# Interface edits in a nanobody designed against a Trichoderma SSCRP protein

Target, the SSCRP protein from Trichoderma (possibly a single domain of it): MVAFLNTKLAALSVLGLISSASAGIQLNAYTDGGCSNYAGQFNQPSNGVLTNWAVSGSNSANIANCDGYTWCDCYWWTGPNASGNMGYTAYGSNNCASAWGSGWKSVSCTYGYNGRRGKRVTAGTYEANL

Starting binder, a 120-residue nanobody (VHH): QLQLQESGPGLVKPSETLSLTCTVSGGSVTDSDYLWSWIRQPPGKGLEWIGHIDHDEFTYYNPSLKNRVTISVDTSKNQFSLKLSSVTAADTAVYYCARNDKKKNPSFSRGQGTLVTVSS

The predicted pose of the binder on its target:
């Protein structure tokens, strides 16, 4: 009698979950060296675009949200315009880059999906022509 | 013991292509723990990152140079290479190849560098 009316769970839950899954990529900066004491964020970095981003007093940074991509990598520099020393973070493991004293002053991120055969594919491209 | 050795012509004419090779010993260009990078230092200026290549040959370039840069790897020779096209006097610099450890930040092991002069 009411068994098929339980479809309310599937329809409403699916719509709600789909809408909330569109959150953007988020980078965080922290005042400590271990990505614990939040100090600021940069949202929606453009894929492959170098940005001069610095948070006063920060000593570490990471990728707080990878926006459902299967991989996110960020490259960090202690100076502006990709100058100085380089650091690296990957969403998942090794996701905190420390730069004690100087902090990070510029960043560039790449991200995408694993395609056919498991190769990494930058977002906005697929392996259809591999 | 990791060693990185840059090689290539020290003099390049304007509008031509700068081509350098980094020979790696004491490590492997196919090791997924590392990034293989080119950097340069123009006279009297700071270091400038040019780009890098990982073990899957995925490349990433400094946006200011992106249209002129190609980095490639030759796994059979354990080498990676830089080509920078359409050079001008502004491209005169000491060029370094480097290895960056993905798990150690900041991480930077580099060769001794090679001066490339762009001159007619």
């Amino acid at each position: 009698m009411v068994a098929f009316l339980n479809t309310k769970l599937a329809a409403l839950s699916v719509l709600g979950l789909i809408s909330s899954a569109s959150a953007g990529i988020q980078l965080n900066a922290y005042t400590d060296g271990g990505c614990s004491n939040y100090a600021g964020q940069f949202n929606q970095p453009s894929n492959g675009v170098l940005t001069n981003w610095a948070v006063s007093g920060s000593n570490s940074a990471n990728i707080a949200n990878c926006d459902g991509y299967t991989w996110c990598d960020c490259y960090w520099w202690t100076g502006p315009n990709a100058s100085g020393n380089m650091g690296y973070t990957a969403y998942g493991s090794n996701n905190c880059a420390s730069a004690w004293g100087s902090g990070w002053k510029s960043v560039s991120c790449t991200y995408g999906y694993n395609g056919r055969r498991g190769k990494r594919v930058t977002a906005g491209t697929y392996e259809a022509n591999l | 013991q990791l060693q990185l050795q840059e090689s290539g012509p020290g003099l390049v004419k304007p509008s031509e292509t700068l081509s350098l090779t980094c020979t790696v010993s004491g490590g492997s260009v196919t090791d997924s723990d590392y990034l293989w990078s080119w950097i340069r230092q123009p006279p009297g200026k700071g270091l400038e990152w040019i780009g890098h290549i990982d073990h899957d040959e995925f490349t990433y370039y400094n946006p200011s140079l992106k249209n002129r840069v190609t980095i490639s790897v030759d796994t059979s020779k354990n080498q990676f290479s830089l080509k920078l096209s359409s050079v001008t006097a502004a491209d005169t610099a000491v060029y370094y190849c480097a290895r960056n450890d993905k798990k150690k930040n900041p991480s930077f092991s580099r060769g001794q560098g090679t001066l490339v002069t762009v001159s007619s």

The site combines target strands bearing Trp71, Tyr75, Trp77, Met86, Tyr88, Thr110 and Arg120 with neighboring loops. In the starting model, the nanobody's second complementarity-determining region (CDR2) lies against target Trp71, Tyr75 and Arg120, CDR1 meets Tyr75 and Tyr88, and CDR3 covers Met86 to Tyr88. The binder's framework also takes part, placing Trp49 on target Trp77 and Pro63 on target Leu50.

All structures and effects on binding described here are computed, not measured. Residues are numbered sequentially along each chain, without an antibody numbering scheme. Every edit is in the binder, and each mutant is built on and compared with the reference, the best design up to that point.

## CDR2 and CDR3 around target Tyr75 and Tyr88

Tyr60Asp replaces a CDR2 ring that rests on target Gly48, Tyr75, Ser108 and Thr110 and hydrogen-bonds to Ser108. Predicted binding is weaker, and the starting design remains the reference. The mutant cannot be placed reliably on the target, so its contacts are unknown. A short, charged side chain is probably a poor substitute where a ring covered uncharged surface.

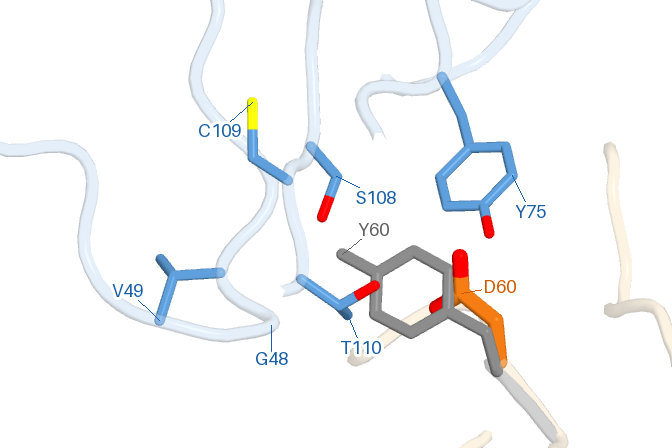
Tyr60Asp is overlaid on the reference pose near target Gly48, Tyr75, Ser108 and Thr110, with the old side chain gray, the new one orange and target residues blue. Dashes in these pictures mark polar contacts in a single prediction; only those that persist from model to model count as bonds in the text.

Ser107Lys and Phe108Pro are made together in CDR3, where the serine grazes target Met86 and the phenylalanine has no consistent partner. Predicted affinity rises, and both edits enter the reference. Lys107 now lies against target Trp100, and Pro108 against target Asn85. Elsewhere, binder Trp49 gains a backbone hydrogen bond with target Ala82 and binder His52 reaches target Met86, although binder Asp54 approaches the like-charged target Asp73 and binder Asn105 loses its packing on target Gly87 and Tyr88. Proline may stiffen the loop while lysine's long chain suits the indole ring, but their contributions cannot be separated.

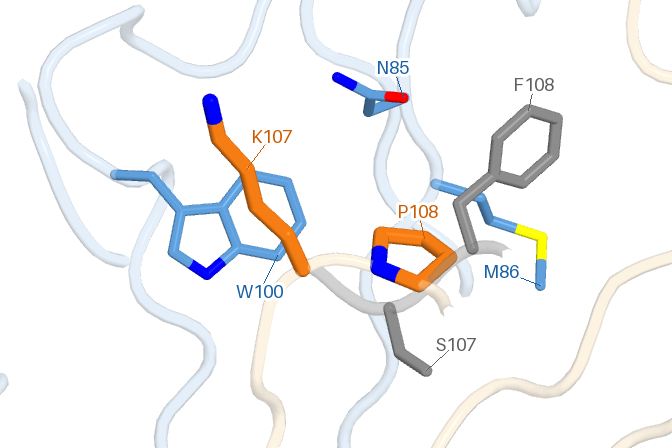
Ser107Lys and Phe108Pro are shown with target Asn85, Met86 and Trp100.

The next mutant combines Leu35Thr in CDR1 with Asn105Pro in CDR3. The leucine contacts target Tyr75 and Tyr88. The asparagine touches target Ala97, hydrogen-bonds to the Tyr88 backbone and bonds through its own backbone to target Trp100. Predicted binding is much weaker, and no dependable pose emerges. Threonine offers less hydrophobic surface, and proline lacks both a side-chain amide and a backbone NH, so either edit could be responsible.

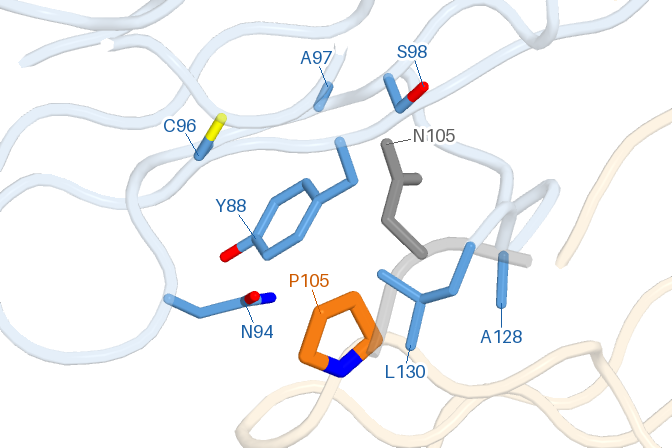
Asn105Pro is shown near target Tyr88, Asn94, Ala97 and Ser98.

His52Met and Phe58Lys alter two CDR2 rings. The histidine hydrogen-bonds to target Tyr75 and touches both it and Met86, while the phenylalanine sits against target Trp71 and Arg120. Predicted affinity falls sharply, again without a reliable pose. Losing the histidine's hydrogen bond and putting a positive charge beside an arginine are both plausible causes.

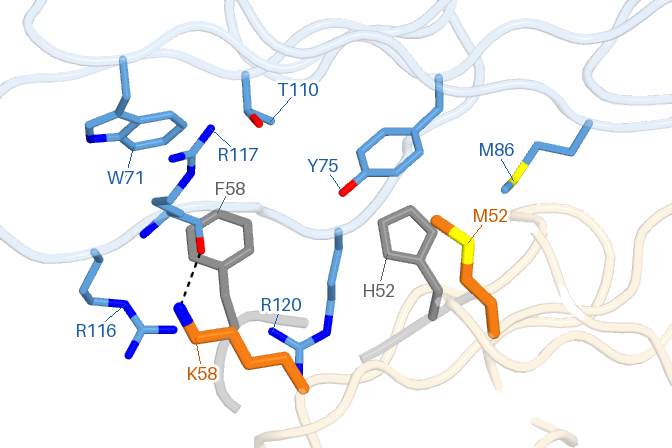
His52Met and Phe58Lys are shown with target Trp71, Tyr75, Met86 and Arg120.

Asn105Tyr changes only the CDR3 asparagine that links to target Tyr88, Ala97 and Trp100. The result is far weaker predicted binding. The model is too uncertain to assign new contacts, but the position seems to suit a compact amide that can pair with the target backbone, a geometry a bulky phenol is unlikely to reproduce.

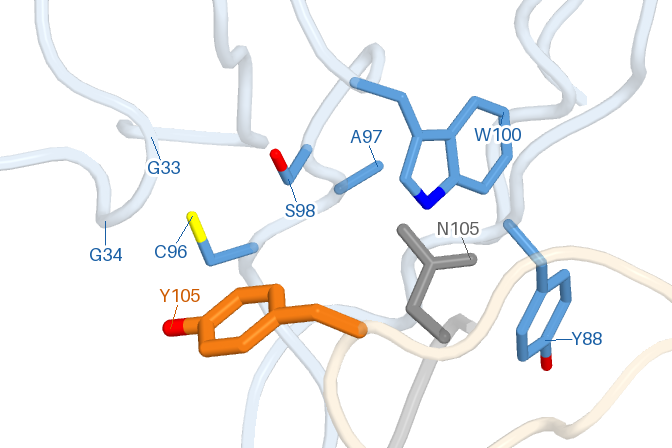
Asn105Tyr is shown among target Tyr88, Cys96, Ala97 and Trp100.

## Residues flanking the CDR2 and CDR3 contacts

Glu57Arg reverses the charge of a CDR2 residue with no persistent target contact. Predicted affinity falls. The arginine finds no partner either, and binder Asp54 is no longer close to target Asp73, so the contacts do not explain the loss. A longer-range penalty from the target's nearby basic residues is possible.

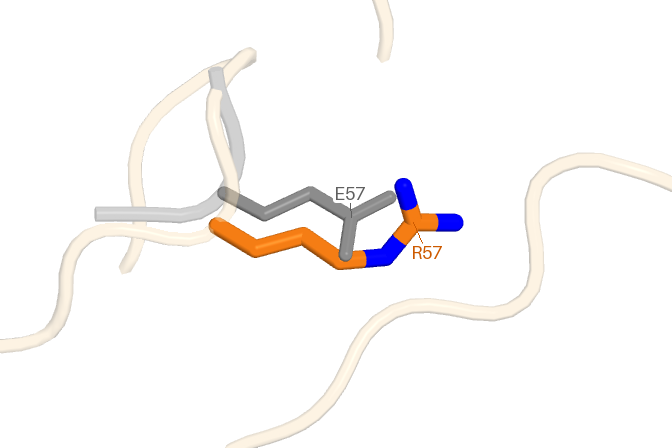
Glu57Arg is shown with no target residue near enough to draw.

Pro108Tyr puts an aromatic ring back at the CDR3 position that rests on target Asn85. Predicted binding becomes much weaker, so proline stays. The tyrosine still touches Asn85, and binder Asn105 and Pro106 pick up packing contacts. However, binder Lys107 leaves target Trp100, and the hydrogen bonds from binder Trp49 to target Ala82 and from binder Asn100 to target Met86 disappear. This suggests that proline supports a loop shape on which other contacts depend.

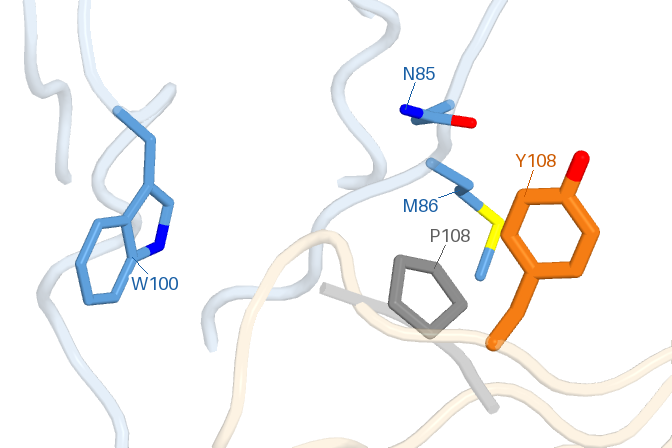
Pro108Tyr is shown beside target Asn85, Met86 and Trp100.

## CDR2 along target Trp71, Tyr75 and Arg120

Phe58Tyr adds a hydroxyl to the ring lying against target Trp71 and Arg120. Predicted binding is weaker. The tyrosine keeps the Arg120 contact but loses Trp71, perhaps because the ring shifts to accommodate its polar tip.

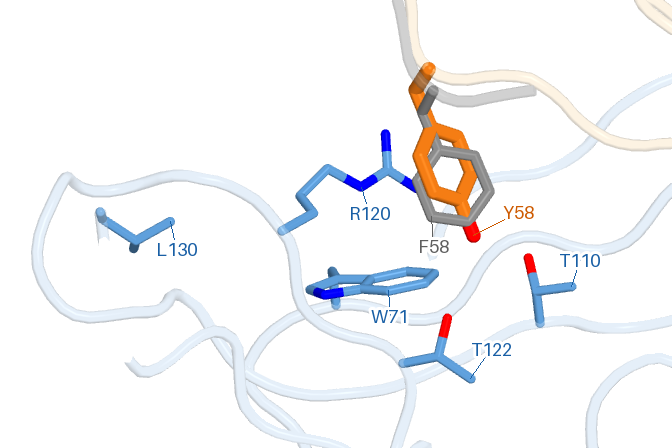
Phe58Tyr is shown with target Trp71, Thr110 and Arg120.

Asp54Tyr removes a carboxylate that forms a salt bridge with target Arg120 but also sits near the negative target Asp73. Predicted affinity falls. The tyrosine hydrogen-bonds to target Asp73 and Tyr75, yet the salt bridge is gone, as is the one between binder Asp56 and Arg120. Charge pairing appears to be worth more here than the new hydrogen bonds and the relief of repulsion.

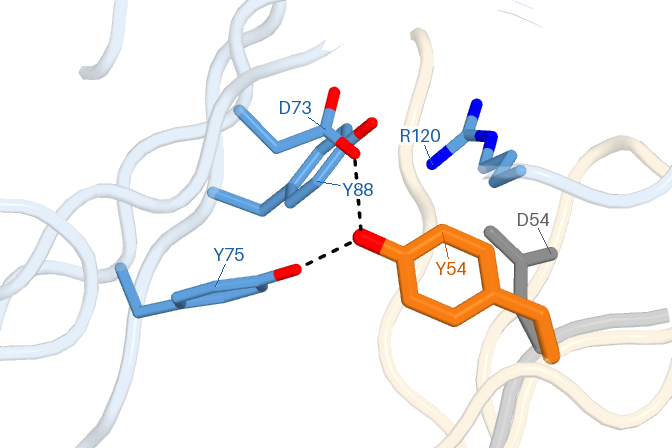
Asp54Tyr is shown with target Asp73, Tyr75, Tyr88 and Arg120.

Phe58Arg exchanges the ring on target Trp71 and Arg120 for a long, cationic side chain. There is a large fall in predicted affinity. The new arginine lies along Arg120 and hydrogen-bonds to its backbone, but it does not engage Trp71, and binder Asp54 and Asp56 both lose their salt bridges to Arg120. The edit probably disturbs the local charge pairing as well as removing aromatic packing.

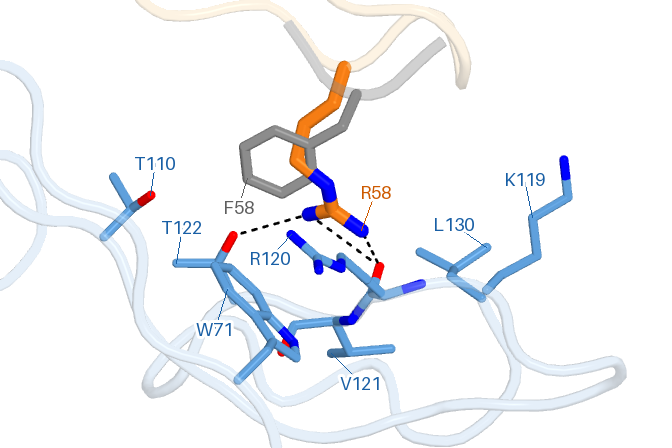
Phe58Arg is shown near target Trp71, Lys119, Arg120 and Val121.

Tyr60Ser keeps a hydroxyl but removes the ring. In the current reference, this tyrosine hydrogen-bonds to target Ser108 and the Gly48 backbone and also covers Tyr75 and Thr110. The mutant's predicted binding is weaker. Serine only brushes Tyr75 and Thr110, and binder Asn100 loses its hydrogen bond to target Met86. Like aspartate, serine is probably too small and polar to cover this patch.

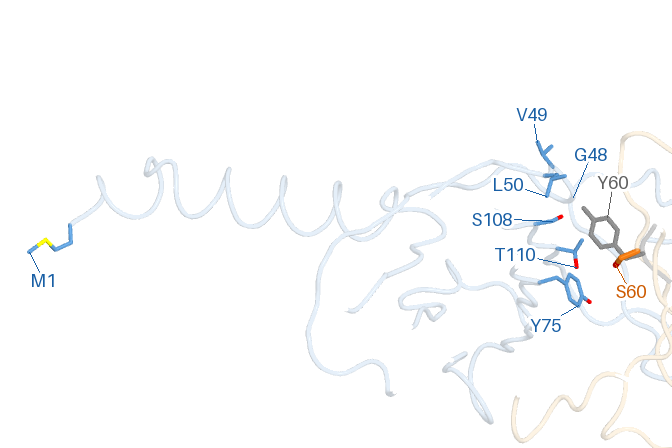
Tyr60Ser is shown with target Gly48, Tyr75, Ser108 and Thr110.

## The Arg120 patch and the Met86 to Asn94 region

Phe58Leu is paired with Asn100His. The phenylalanine contacts target Trp71 and Arg120, and the CDR3 asparagine touches target Met86 and hydrogen-bonds to its backbone. Predicted affinity falls steeply. Leucine makes no lasting contact, histidine stays on Met86 without the hydrogen bond, and binder Asn105 loses its backbone bond to target Trp100. Both positions give up interactions, so the loss cannot be assigned to one edit.

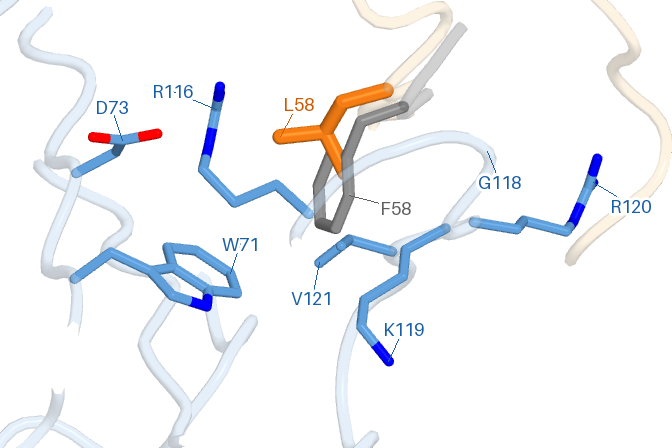
Phe58Leu is shown with target Trp71, Asp73, Arg116 and Arg120.

Asp56Thr and Phe58His change two CDR2 partners of target Arg120: an aspartate that forms a salt bridge with it, and the ring that also meets target Trp71. Predicted binding is far weaker. Threonine has no stable contact and histidine only skims Arg120, while binder Lys103 gains a contact with target Asn94. The combined loss of charge pairing and ring packing is the likely cause, in unknown proportions.

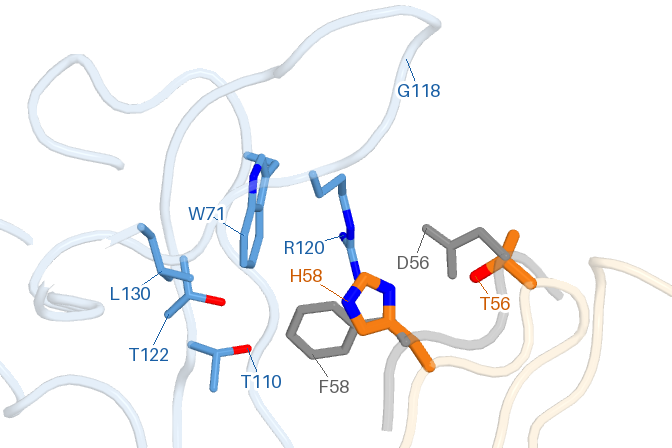
Asp56Thr and Phe58His are shown near target Trp71, Gly118 and Arg120.

Lys103Glu reverses the charge of a CDR3 residue in marginal contact with target Asn94. Predicted affinity falls. The glutamate gains a hydrogen bond to Asn94, and binder Asp54 is no longer near target Asp73. Both changes look favorable, leaving the outcome unexplained by the contacts.

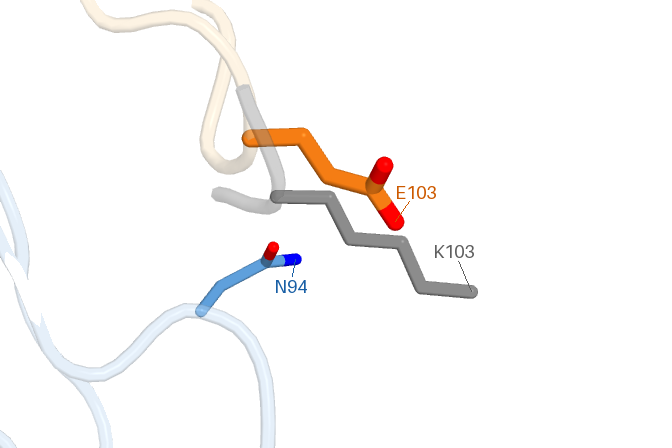
Lys103Glu is shown beside target Asn94.

Asn100Leu places a nonpolar side chain of similar size where the binder's amide touches target Met86 and bonds to its backbone. Much weaker predicted binding follows, and the reference still carries only Ser107Lys and Phe108Pro. Leucine settles against target Gly87 and Tyr88 instead. Since histidine also fails to keep the bond to the Met86 backbone, that interaction is probably what favors asparagine.

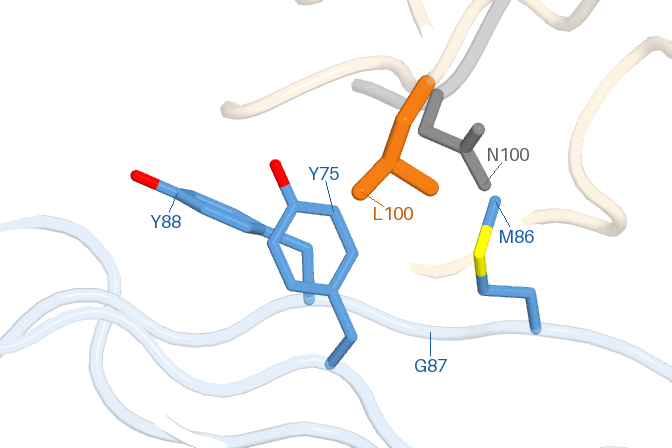
Asn100Leu is shown with target Tyr75, Met86, Gly87 and Tyr88.

## CDR1 and CDR2 contacts on target Tyr75

Tyr60Leu puts an aliphatic side chain in place of the ring that covers target Tyr75 and Thr110 and hydrogen-bonds to target Gly48 and Ser108. Predicted binding is stronger, and this mutant becomes the reference. Leucine retains the packing on Tyr75 and Thr110 without the tyrosine's hydrogen bonds, and binder His52 also loses its hydrogen bond to Tyr75. Taken with the aspartate and serine mutants, this suggests that position 60 depends on nonpolar bulk more than on a hydroxyl.

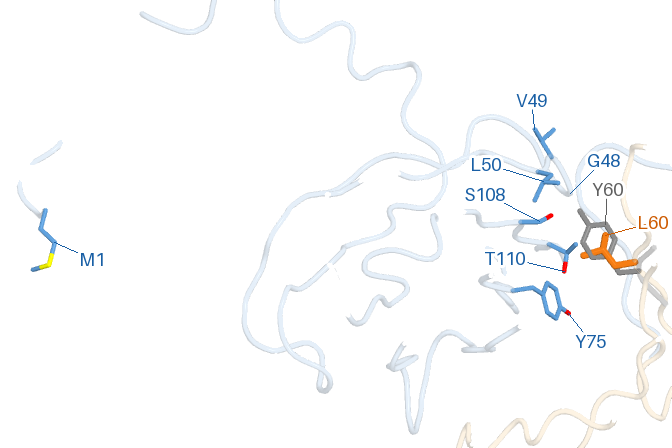
Tyr60Leu is shown with target Gly48, Tyr75, Ser108 and Thr110.

Leu35Ile moves the branch point of the CDR1 side chain that contacts target Tyr75 and Tyr88. Predicted affinity rises, and the edit is kept. Isoleucine touches the same tyrosines, while binder Trp49 loses a contact with target Met86. These contacts do not account for the gain, though a beta-branched residue may fit the rings or the local backbone better.

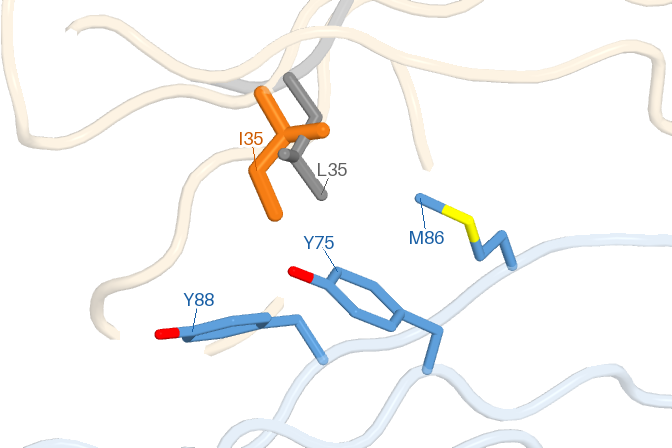
Leu35Ile is shown with target Tyr75, Met86 and Tyr88.

## The interface as a whole

The best design overall carries Leu35Ile, Tyr60Leu, Ser107Lys and Phe108Pro: QLQLQESGPGLVKPSETLSLTCTVSGGSVTDSDYIWSWIRQPPGKGLEWIGHIDHDEFTLYNPSLKNRVTISVDTSKNQFSLKLSSVTAADTAVYYCARNDKKKNPKPSRGQGTLVTVSS

Its predicted binding is much stronger than that of the starting nanobody, and its interface is modelled with confidence. In this model, CDR2 runs along the target segment from Arg116 to Ala123. Backbone hydrogen bonds join binder Asp56 to target Gly118, binder Thr59 to target Lys119 and Val121, and binder Tyr61 to target Val121 and Ala123. Binder Asp54 and Asp56 now form their salt bridges with target Arg116, while target Arg120 meets binder Tyr61. This arrangement cannot be traced to any single edit.

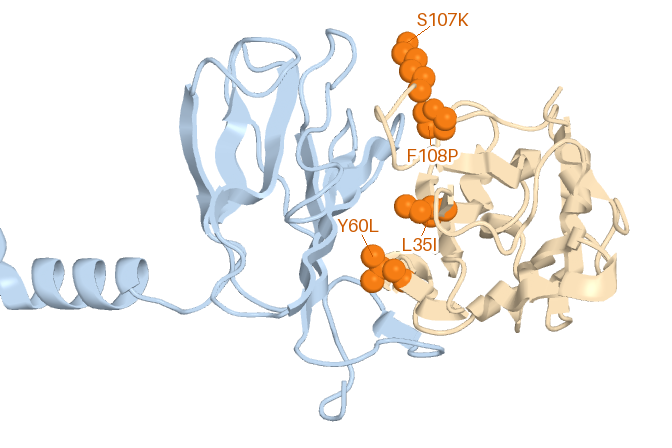
The whole final complex is shown with the target pale blue, the binder pale orange and the side chains that differ from the start as orange spheres.

The predictions favor a binder that covers the target's aromatic strands with well-fitted nonpolar side chains: isoleucine at 35 against target Tyr75 and Tyr88, leucine at 60 against target Tyr75 and Thr110, and phenylalanine at 58 against target Trp71. They also favor an acidic CDR2, with aspartates at 54 and 56 facing the target's arginines and glutamate retained at 57. In CDR3, the preferred residues are asparagines at 100 and 105, which hydrogen-bond to the target backbone, lysine at 103, and the Lys107 and Pro108 pair against target Trp100 and Asn85.

The same predictions argue against small polar residues at binder position 60, positive charge at 57 or 58, even an added hydroxyl at 58, and tyrosine at 108. They also discourage trading a salt bridge or a backbone-bonding asparagine for a bulkier or more hydrophobic side chain, even one that makes new contacts of its own.